A tryptophan in a loop is the most distinctive residue of this site on the DUF4468 domain-containing protein from Solitalea canadensis. The binder is a nanobody, numbered sequentially rather than by an antibody scheme. All structures and binding effects here are computed, and none is measured.

Target: MMLPILALAQDDMYFDKLKPKSAKETFPEIRLPFDNGRIAYTGVVIVDSVKMKELFVRAKEWTALTFNSAQDVIQMDDKEAGKLIIKAIDKVNISSKSLGMENITTYSLYFTLNLTFKDNKYKYELNNFRVMLAPSKEIPHPDETLVENTYQSYHKYCCEQKRDYWVNKSMLRLWADILRNVDESAKIIIDELKIAVEKPSNGKNDW

Starting nanobody: QVQLQESGGGLVQAGGSLRLSCAASGNNFSTQDMGWYRQAPGKEREFVAAILVPGDTNYADSVKGRFTISRDNAKNTVYLQMNSLKPEDTAVYYCASDAGKYWGQGTQVTVSS

Predicted structure:
Amino acid sequence: MMLPILALAQDDMYFDKLKPKSAKETFPEIRLPFDNGRIAYTGVVIVDSVKMKELFVRAKEWTALTFNSAQDVIQMDDKEAGKLIIKAIDKVNISSKSLGMENITTYSLYFTLNLTFKDNKYKYELNNFRVMLAPSKEIPHPDETLVENTYQSYHKYCCEQKRDYWVNKSMLRLWADILRNVDESAKIIIDELKIAVEKPSNGKNDW
Amino acid sequence: QVQLQESGGGLVQAGGSLRLSCAASGNNFSTQDMGWYRQAPGKEREFVAAILVPGDTNYADSVKGRFTISRDNAKNTVYLQMNSLKPEDTAVYYCASDAGKYWGQGTQVTVSS
Repeated sequence: MMLPILALAQDDMYFDKLKPKSAKETFPEIRLPFDNGRIAYTGVVIVDSVKMKELFVRAKEWTALTFNSAQDVIQMDDKEAGKLIIKAIDKVNISSKSLGMENITTYSLYFTLNLTFKDNKYKYELNNFRVMLAPSKEIPHPDETLVENTYQSYHKYCCEQKRDYWVNKSMLRLWADILRNVDESAKIIIDELKIAVEKPSNGKNDW
Repeated sequence: QVQLQESGGGLVQAGGSLRLSCAASGNNFSTQDMGWYRQAPGKEREFVAAILVPGDTNYADSVKGRFTISRDNAKNTVYLQMNSLKPEDTAVYYCASDAGKYWGQGTQVTVSS
């Protein structure tokens, strides 16, 4: 039984339209939390039956293990007031390939972790995000810039079908990586903080 | 309303250097992307360089490695350092903001062979 010639012609044209095309690189919206016009990750955590000074000790032990680089700086350490403030730096490498060669882009991400303690609860604020690009021929003396600037620039150019000559895809990739890294790092830090503060300050408490 | 005023153009021999400046008016310079275009006689205006608010830069292929864009937010000024100039760099150079939304009046650069 032979298929109709018309059906074969339609199948060929329909089949060609159904062929997968190379995926066009897209730059979707990347939402980050804001508080008073600044990027911030905040929350209040209840820890029943634990007094302020024990919460402080637990958190301080965790920060000592977590933020132990020479570039990480304790800005405030006040057990009586129940306040701990740390400025931290995360160096980030991005690998890419172009024409069979691996290219590595490096930037530093700066942020501040603010902890305030009371009996049976604590508040965290992770904010003051700044980025510094590695020196290059085009920018031999880079300055720190606010991640809010990266956020604004990314969303100005991310979602258009046609890029103008001012912004190329490598800029959009870098900006997206910075914004995603902020979100991922903040969530990991907050999760680790919560786990650490729920456990007694000596960890095992069997001594 | 942004007003842009270019300066630093002139006549230079091939292989020479010039630095263009663009003074911007307004309170919001630090939040604006800035760039340079050029237009040679009888040709369409073409992109030269841009510096974006986060500090990232982009260059036309024809000027990469020879031209450097920079900005000084305290002086509301953007610069174009032009090195290893060629006769084909001869054009009127325009400062622009916000991806070409606002333009200056231009400054002539002439490169003799």

That tryptophan is the target's Trp166, surrounded by the binder's Asp33, Tyr37, Phe47, Ala50, Ala96 and Ala99. The binder's CDR2 covers the target's Val167, Met171 and Trp175, while the binder's Asp33 and Asp98 form salt bridges with the target's Lys156. All edits are to the binder, and the starting design is the first running best.

## L52E

The likely effect of L52E is that binding gets much weaker. Leu52 in CDR2 rests against the target's Val167, Met171 and Trp175, and the variant has no reliable pose. Burying a carboxylate among these nonpolar side chains probably costs too much.

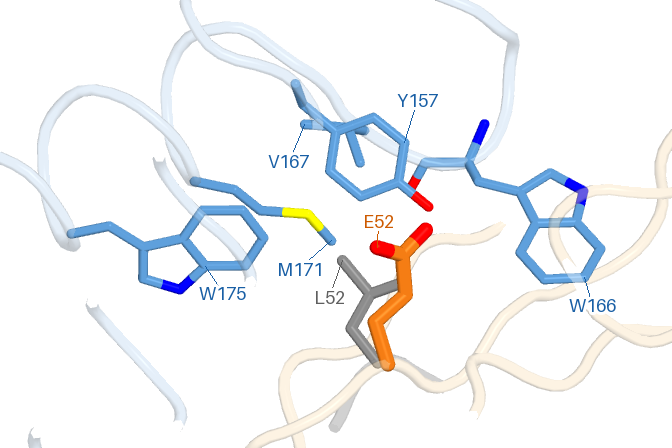
L52E overlaid on the earlier pose near Val167, Met171 and Trp175, with the old side chain gray, the new one orange and target residues blue. Throughout, dashed lines are the polar contacts of just the one model drawn; some don't hold up in repeat predictions, and the text doesn't count them.

## T57D

My verdict on T57D, as predicted, is much worse. Thr57 in CDR2 only grazes the target's Glu138, Ile139 and Met171, yet with aspartate the model cannot place the binder confidently. Repulsion from Glu138 is a plausible cause.

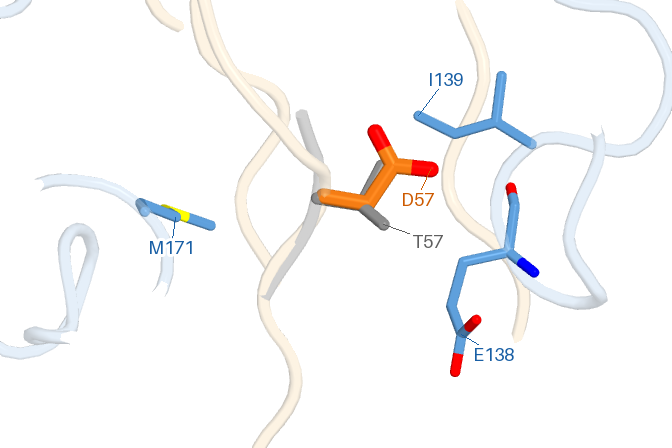
T57D overlaid on the earlier pose near Glu138, Ile139 and Met171.

## A50N+N58Q

Introduced into the binder, A50N+N58Q lowers the predicted affinity. In CDR2, Asn50 trades alanine's packing against the target's Trp166 for a hydrogen bond to its backbone. Gln58 still touches the target's Met171, but hydrogen-bonds to the Trp166 backbone and Asn168 instead of the Tyr165 backbone.

Meanwhile, the binder's Tyr37 loses its hydrogen bond to Trp166, and Asp56 stops packing against the target's Trp175. The new polar contacts apparently don't repay those losses, though neither edit can be blamed individually.

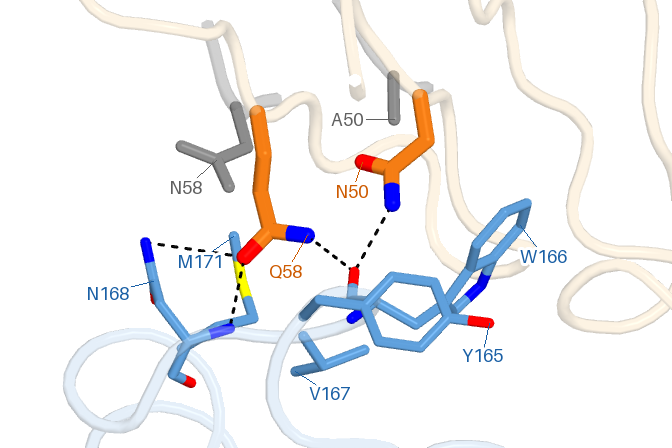
A50N+N58Q with Tyr165, Trp166, Asn168 and Met171.

## V53Q+D98Y

Seemingly, the V53Q+D98Y variant's computed affinity is far lower than that of the running best. Val53 in CDR2 leans on the target's Asn149, and Asp98 in CDR3 pairs with the target's Lys156. No dependable pose emerges. Tyrosine cannot form that salt bridge, which may matter, but the glutamine could also contribute.

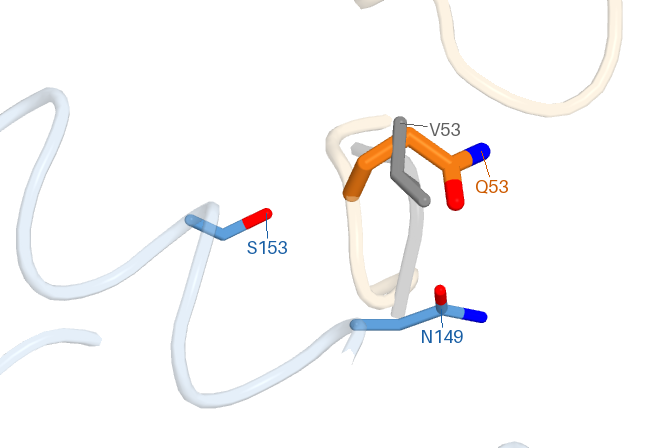
V53Q overlaid on the earlier pose near Asn149 and Ser153.

## L52F+S97T

All told, the L52F+S97T variant is predicted to bind about as well as the running best, and it isn't carried forward. Phe52 keeps leucine's contacts and also reaches the target's Tyr157 and Trp166. Thr97 in CDR3, like serine, only brushes Trp166.

The binder's Asn58 gains a hydrogen bond to the Trp166 backbone but leaves the target's Met171, and Ala96 stops packing against Trp166. Gains and losses may simply cancel.

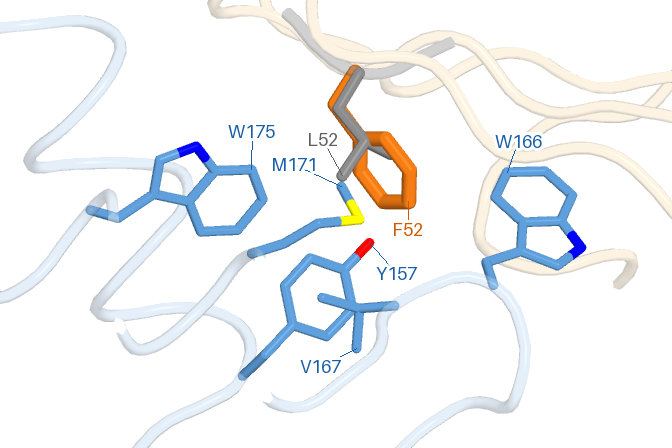
L52F with Tyr157, Trp166, Val167, Met171 and Trp175.

## G55L+Y59R

The expected effect of G55L+Y59R is that binding gets far weaker. Both CDR2 positions are peripheral, with Gly55 just reaching the target's Ile139 and Tyr59 its Glu138. The variant has no trustworthy pose, and such light contacts don't explain why. The turn may need glycine's flexibility, but neither edit is tested alone.

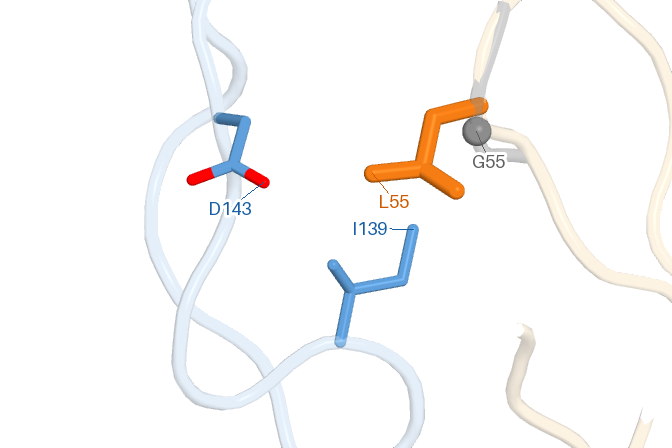
G55L overlaid on the earlier pose near Ile139 and Asp143.

## S97G

If I had to sum up the prediction for S97G in a word, it'd be worse. Ser97 hardly contacts the target's Trp166, yet the glycine variant cannot be placed with confidence. Glycine might loosen CDR3, whose neighboring residues hold Trp166 and Lys156.

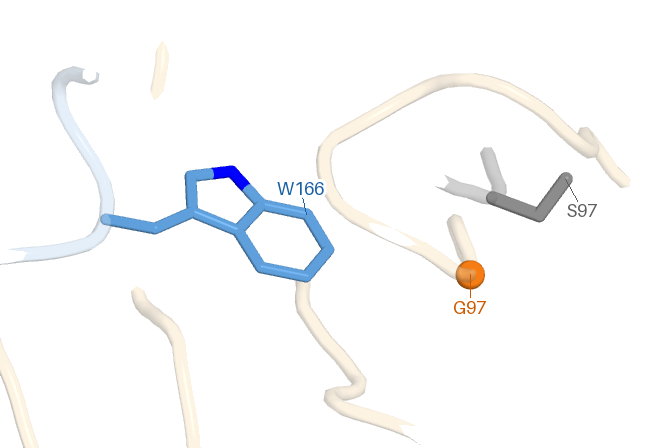
S97G overlaid on the earlier pose near Trp166.

## A99P

Introduced into the binder, A99P improves the modelled affinity and gives a new running best. Ala99 in CDR3 touches the target's Asp164 and Trp166, and proline keeps only the Trp166 contact in this model. Elsewhere, the binder's Leu52 reaches the target's Tyr157, and Asn58 gains a hydrogen bond to the Trp166 backbone. Proline restricts the backbone, so it may steady the loop in a shape that suits the tryptophan.

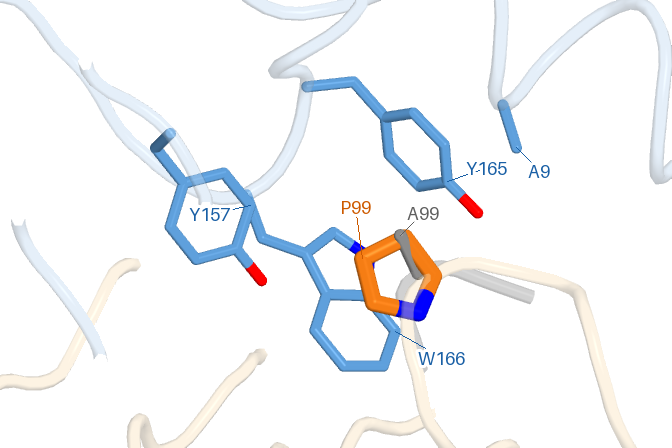
A99P near Tyr157, Tyr165 and Trp166, with the old binder overlaid on the new pose.

## D33R

Compared with the running best, which now carries Pro99, the D33R variant's predicted affinity is much lower. Asp33 in CDR1 forms a salt bridge with the target's Lys156, hydrogen-bonds to Tyr157, and nestles against Tyr157 and Trp166. Arginine yields no credible pose, presumably because it brings bulk and a positive charge right next to the lysine.

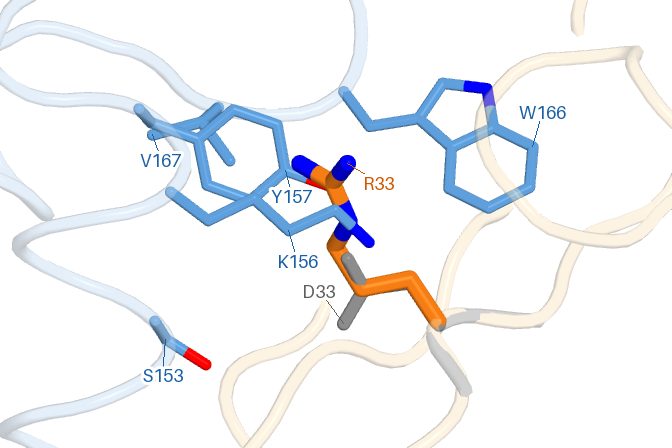
D33R overlaid on the earlier pose near Lys156, Tyr157 and Trp166.

## G100K

All told, the G100K variant binds about the same in the model, so it isn't kept. Gly100 in CDR3 skims the target's Trp166, whereas lysine skims Asp164 without forming a salt bridge. The binder's Asn58 also loses its bond to the Trp166 backbone. This position seems too peripheral for the added charge to help.

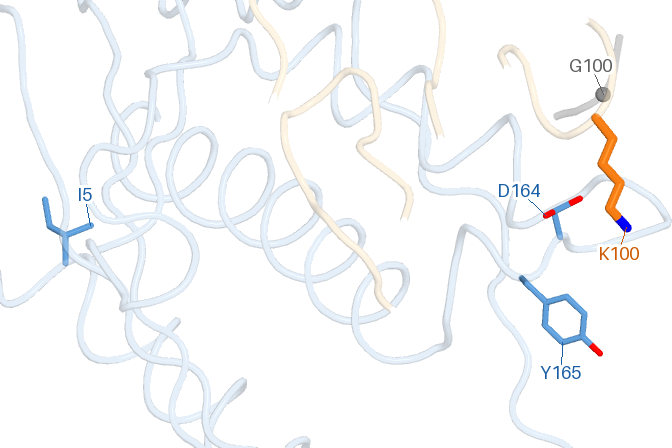
G100K with Asp164 and Tyr165.

## T57R

The predicted effect of T57R is that binding gets stronger, making this the running best. Threonine makes only glancing contact with the target's Met171, while arginine's long side chain lies against Ile139. Its charge may also suit the nearby Glu138, which would fit the result with aspartate, although no salt bridge appears.

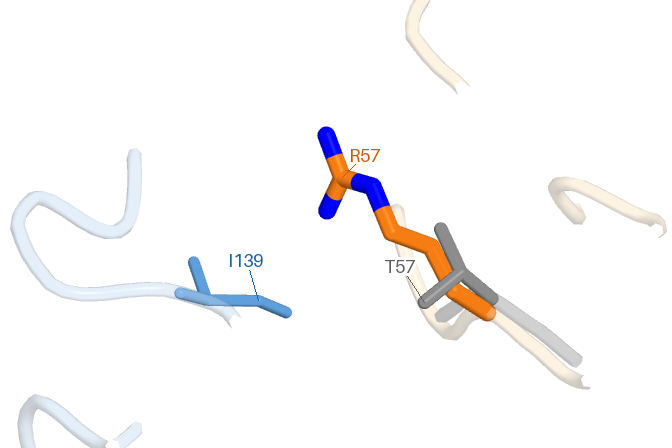
T57R with Ile139.

## M34K+D98E

In a word, the prediction for M34K+D98E is better, and both edits join Pro99 and Arg57 in the running best. Lys34 in CDR1, like methionine, scarcely touches the target's Trp166, and Glu98 retains the salt bridge with Lys156. The longer acid might reach the lysine more comfortably, but the unchanged contacts neither explain the gain nor show which edit earns it.

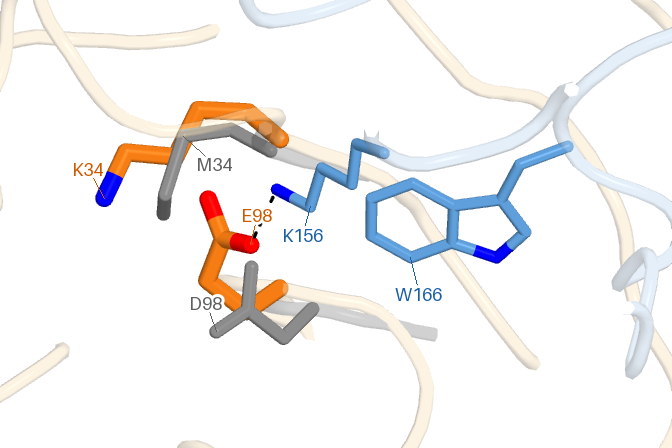
M34K+D98E with Lys156 and Trp166.

## L52I

Introduced into the binder, L52I compromises the computed affinity. Isoleucine touches the same target residues as leucine: Tyr157, Trp166, Val167, Met171 and Trp175.

Its neighbors shift, though. The binder's Val53 gains a backbone hydrogen bond to the target's Ser153, Pro54 leaves Ser153 and Trp175 for Thr145, and Asp56 loses its packing against Met171. Branching closer to the backbone probably nudges CDR2 out of its snug fit.

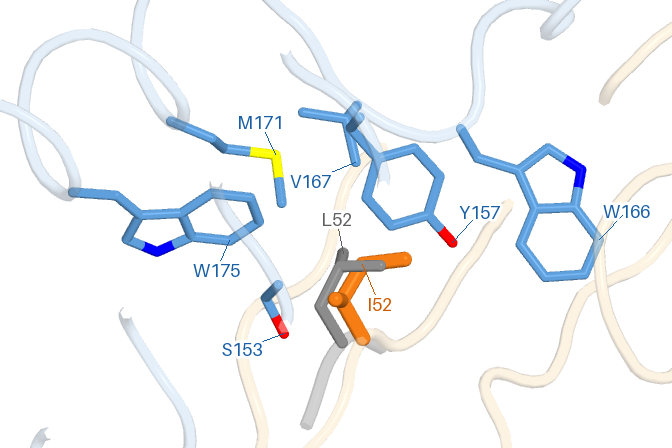
L52I with Tyr157, Trp166, Val167, Met171 and Trp175.

## R57K+P99D

Seemingly, the R57K+P99D variant's modelled affinity is lower than that of the running best. Lys57 stays positive and rests on the target's Ile139, which Arg57 only grazes in the current model. Asp99 touches the target's Asp164 and Trp166, as proline now does, but puts a negative charge beside Asp164. That repulsion and the loss of proline's rigidity are the likelier causes, although the edits aren't separated.

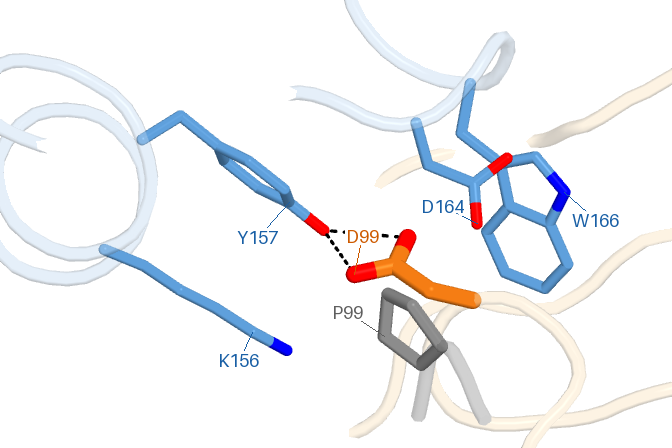
P99D with Lys156, Tyr157, Asp164 and Trp166.

## D56R

All told, the D56R variant is predicted to bind far more weakly. Asp56 in CDR2 sits against the target's Met171 and Trp175 and hydrogen-bonds to the latter. With arginine, no convincing pose is found. It cannot accept a hydrogen bond from the indole as aspartate can, and it may be too long for the space.

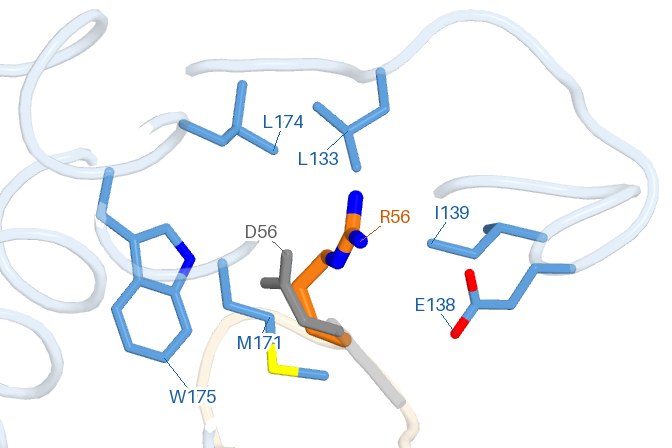
D56R with Met171, Leu174 and Trp175.

## L52W

The likely effect of L52W is that binding gets much weaker. Leu52 is enclosed by the target's Tyr157, Trp166, Val167, Met171 and Trp175, and the tryptophan variant has no reliable pose. Since phenylalanine is tolerated alongside S97T, the larger indole probably exceeds the room available.

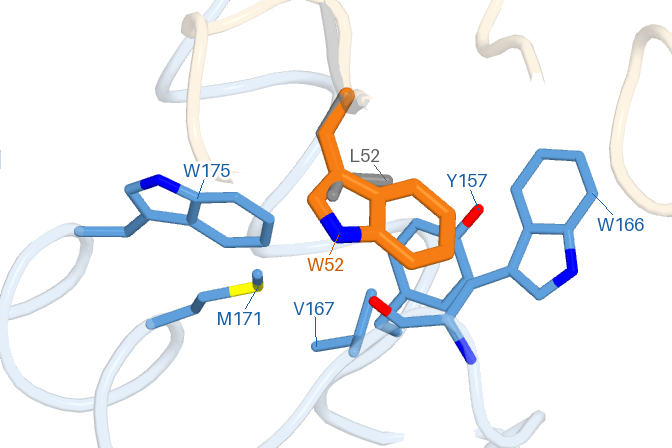
L52W overlaid on the earlier pose near Tyr157, Trp166, Val167, Met171 and Trp175.

## What the target wants

The overall best design carries M34K+T57R+D98E+A99P. It is predicted to bind far better than the start, with moderate confidence in the modelled interface.

Final nanobody: QVQLQESGGGLVQAGGSLRLSCAASGNNFSTQDKGWYRQAPGKEREFVAAILVPGDRNYADSVKGRFTISRDNAKNTVYLQMNSLKPEDTAVYYCASEPGKYWGQGTQVTVSS

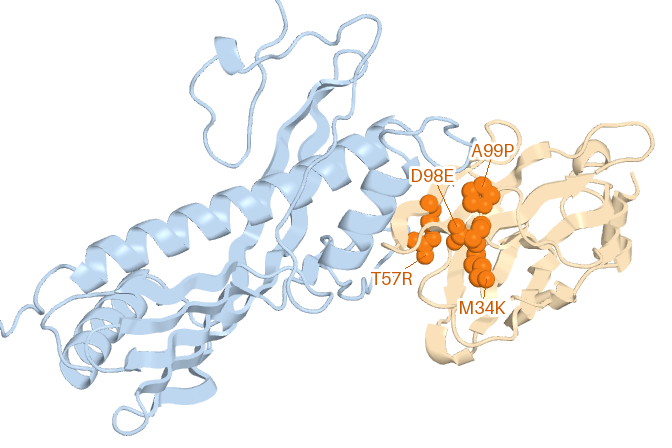
The final complex, with the target pale blue, the binder pale orange and the changed side chains as orange spheres.

The predictions favor a close enclosure of the target's Trp166 by the binder's Tyr37, Phe47, Ala50, Ala96 and Pro99, with Asn58 bonding to the adjacent Tyr165 backbone. They also favor acids at binder positions 33 and 98, facing the target's Lys156. In CDR2, they prefer a medium-sized hydrophobic residue such as leucine at 52, aspartate at 56 for the target's Trp175, and arginine at 57 near its Glu138 and Ile139.

The edits to avoid, by these predictions, are an acid, isoleucine or tryptophan at 52, arginine at 33 or 56, aspartate at 57 and glycine at 97. The evidence comes only from paired edits, but it also seems wise to keep Gly55, leave the contacts at 50 and 58 alone, and put no acid at 99 beside the target's Asp164.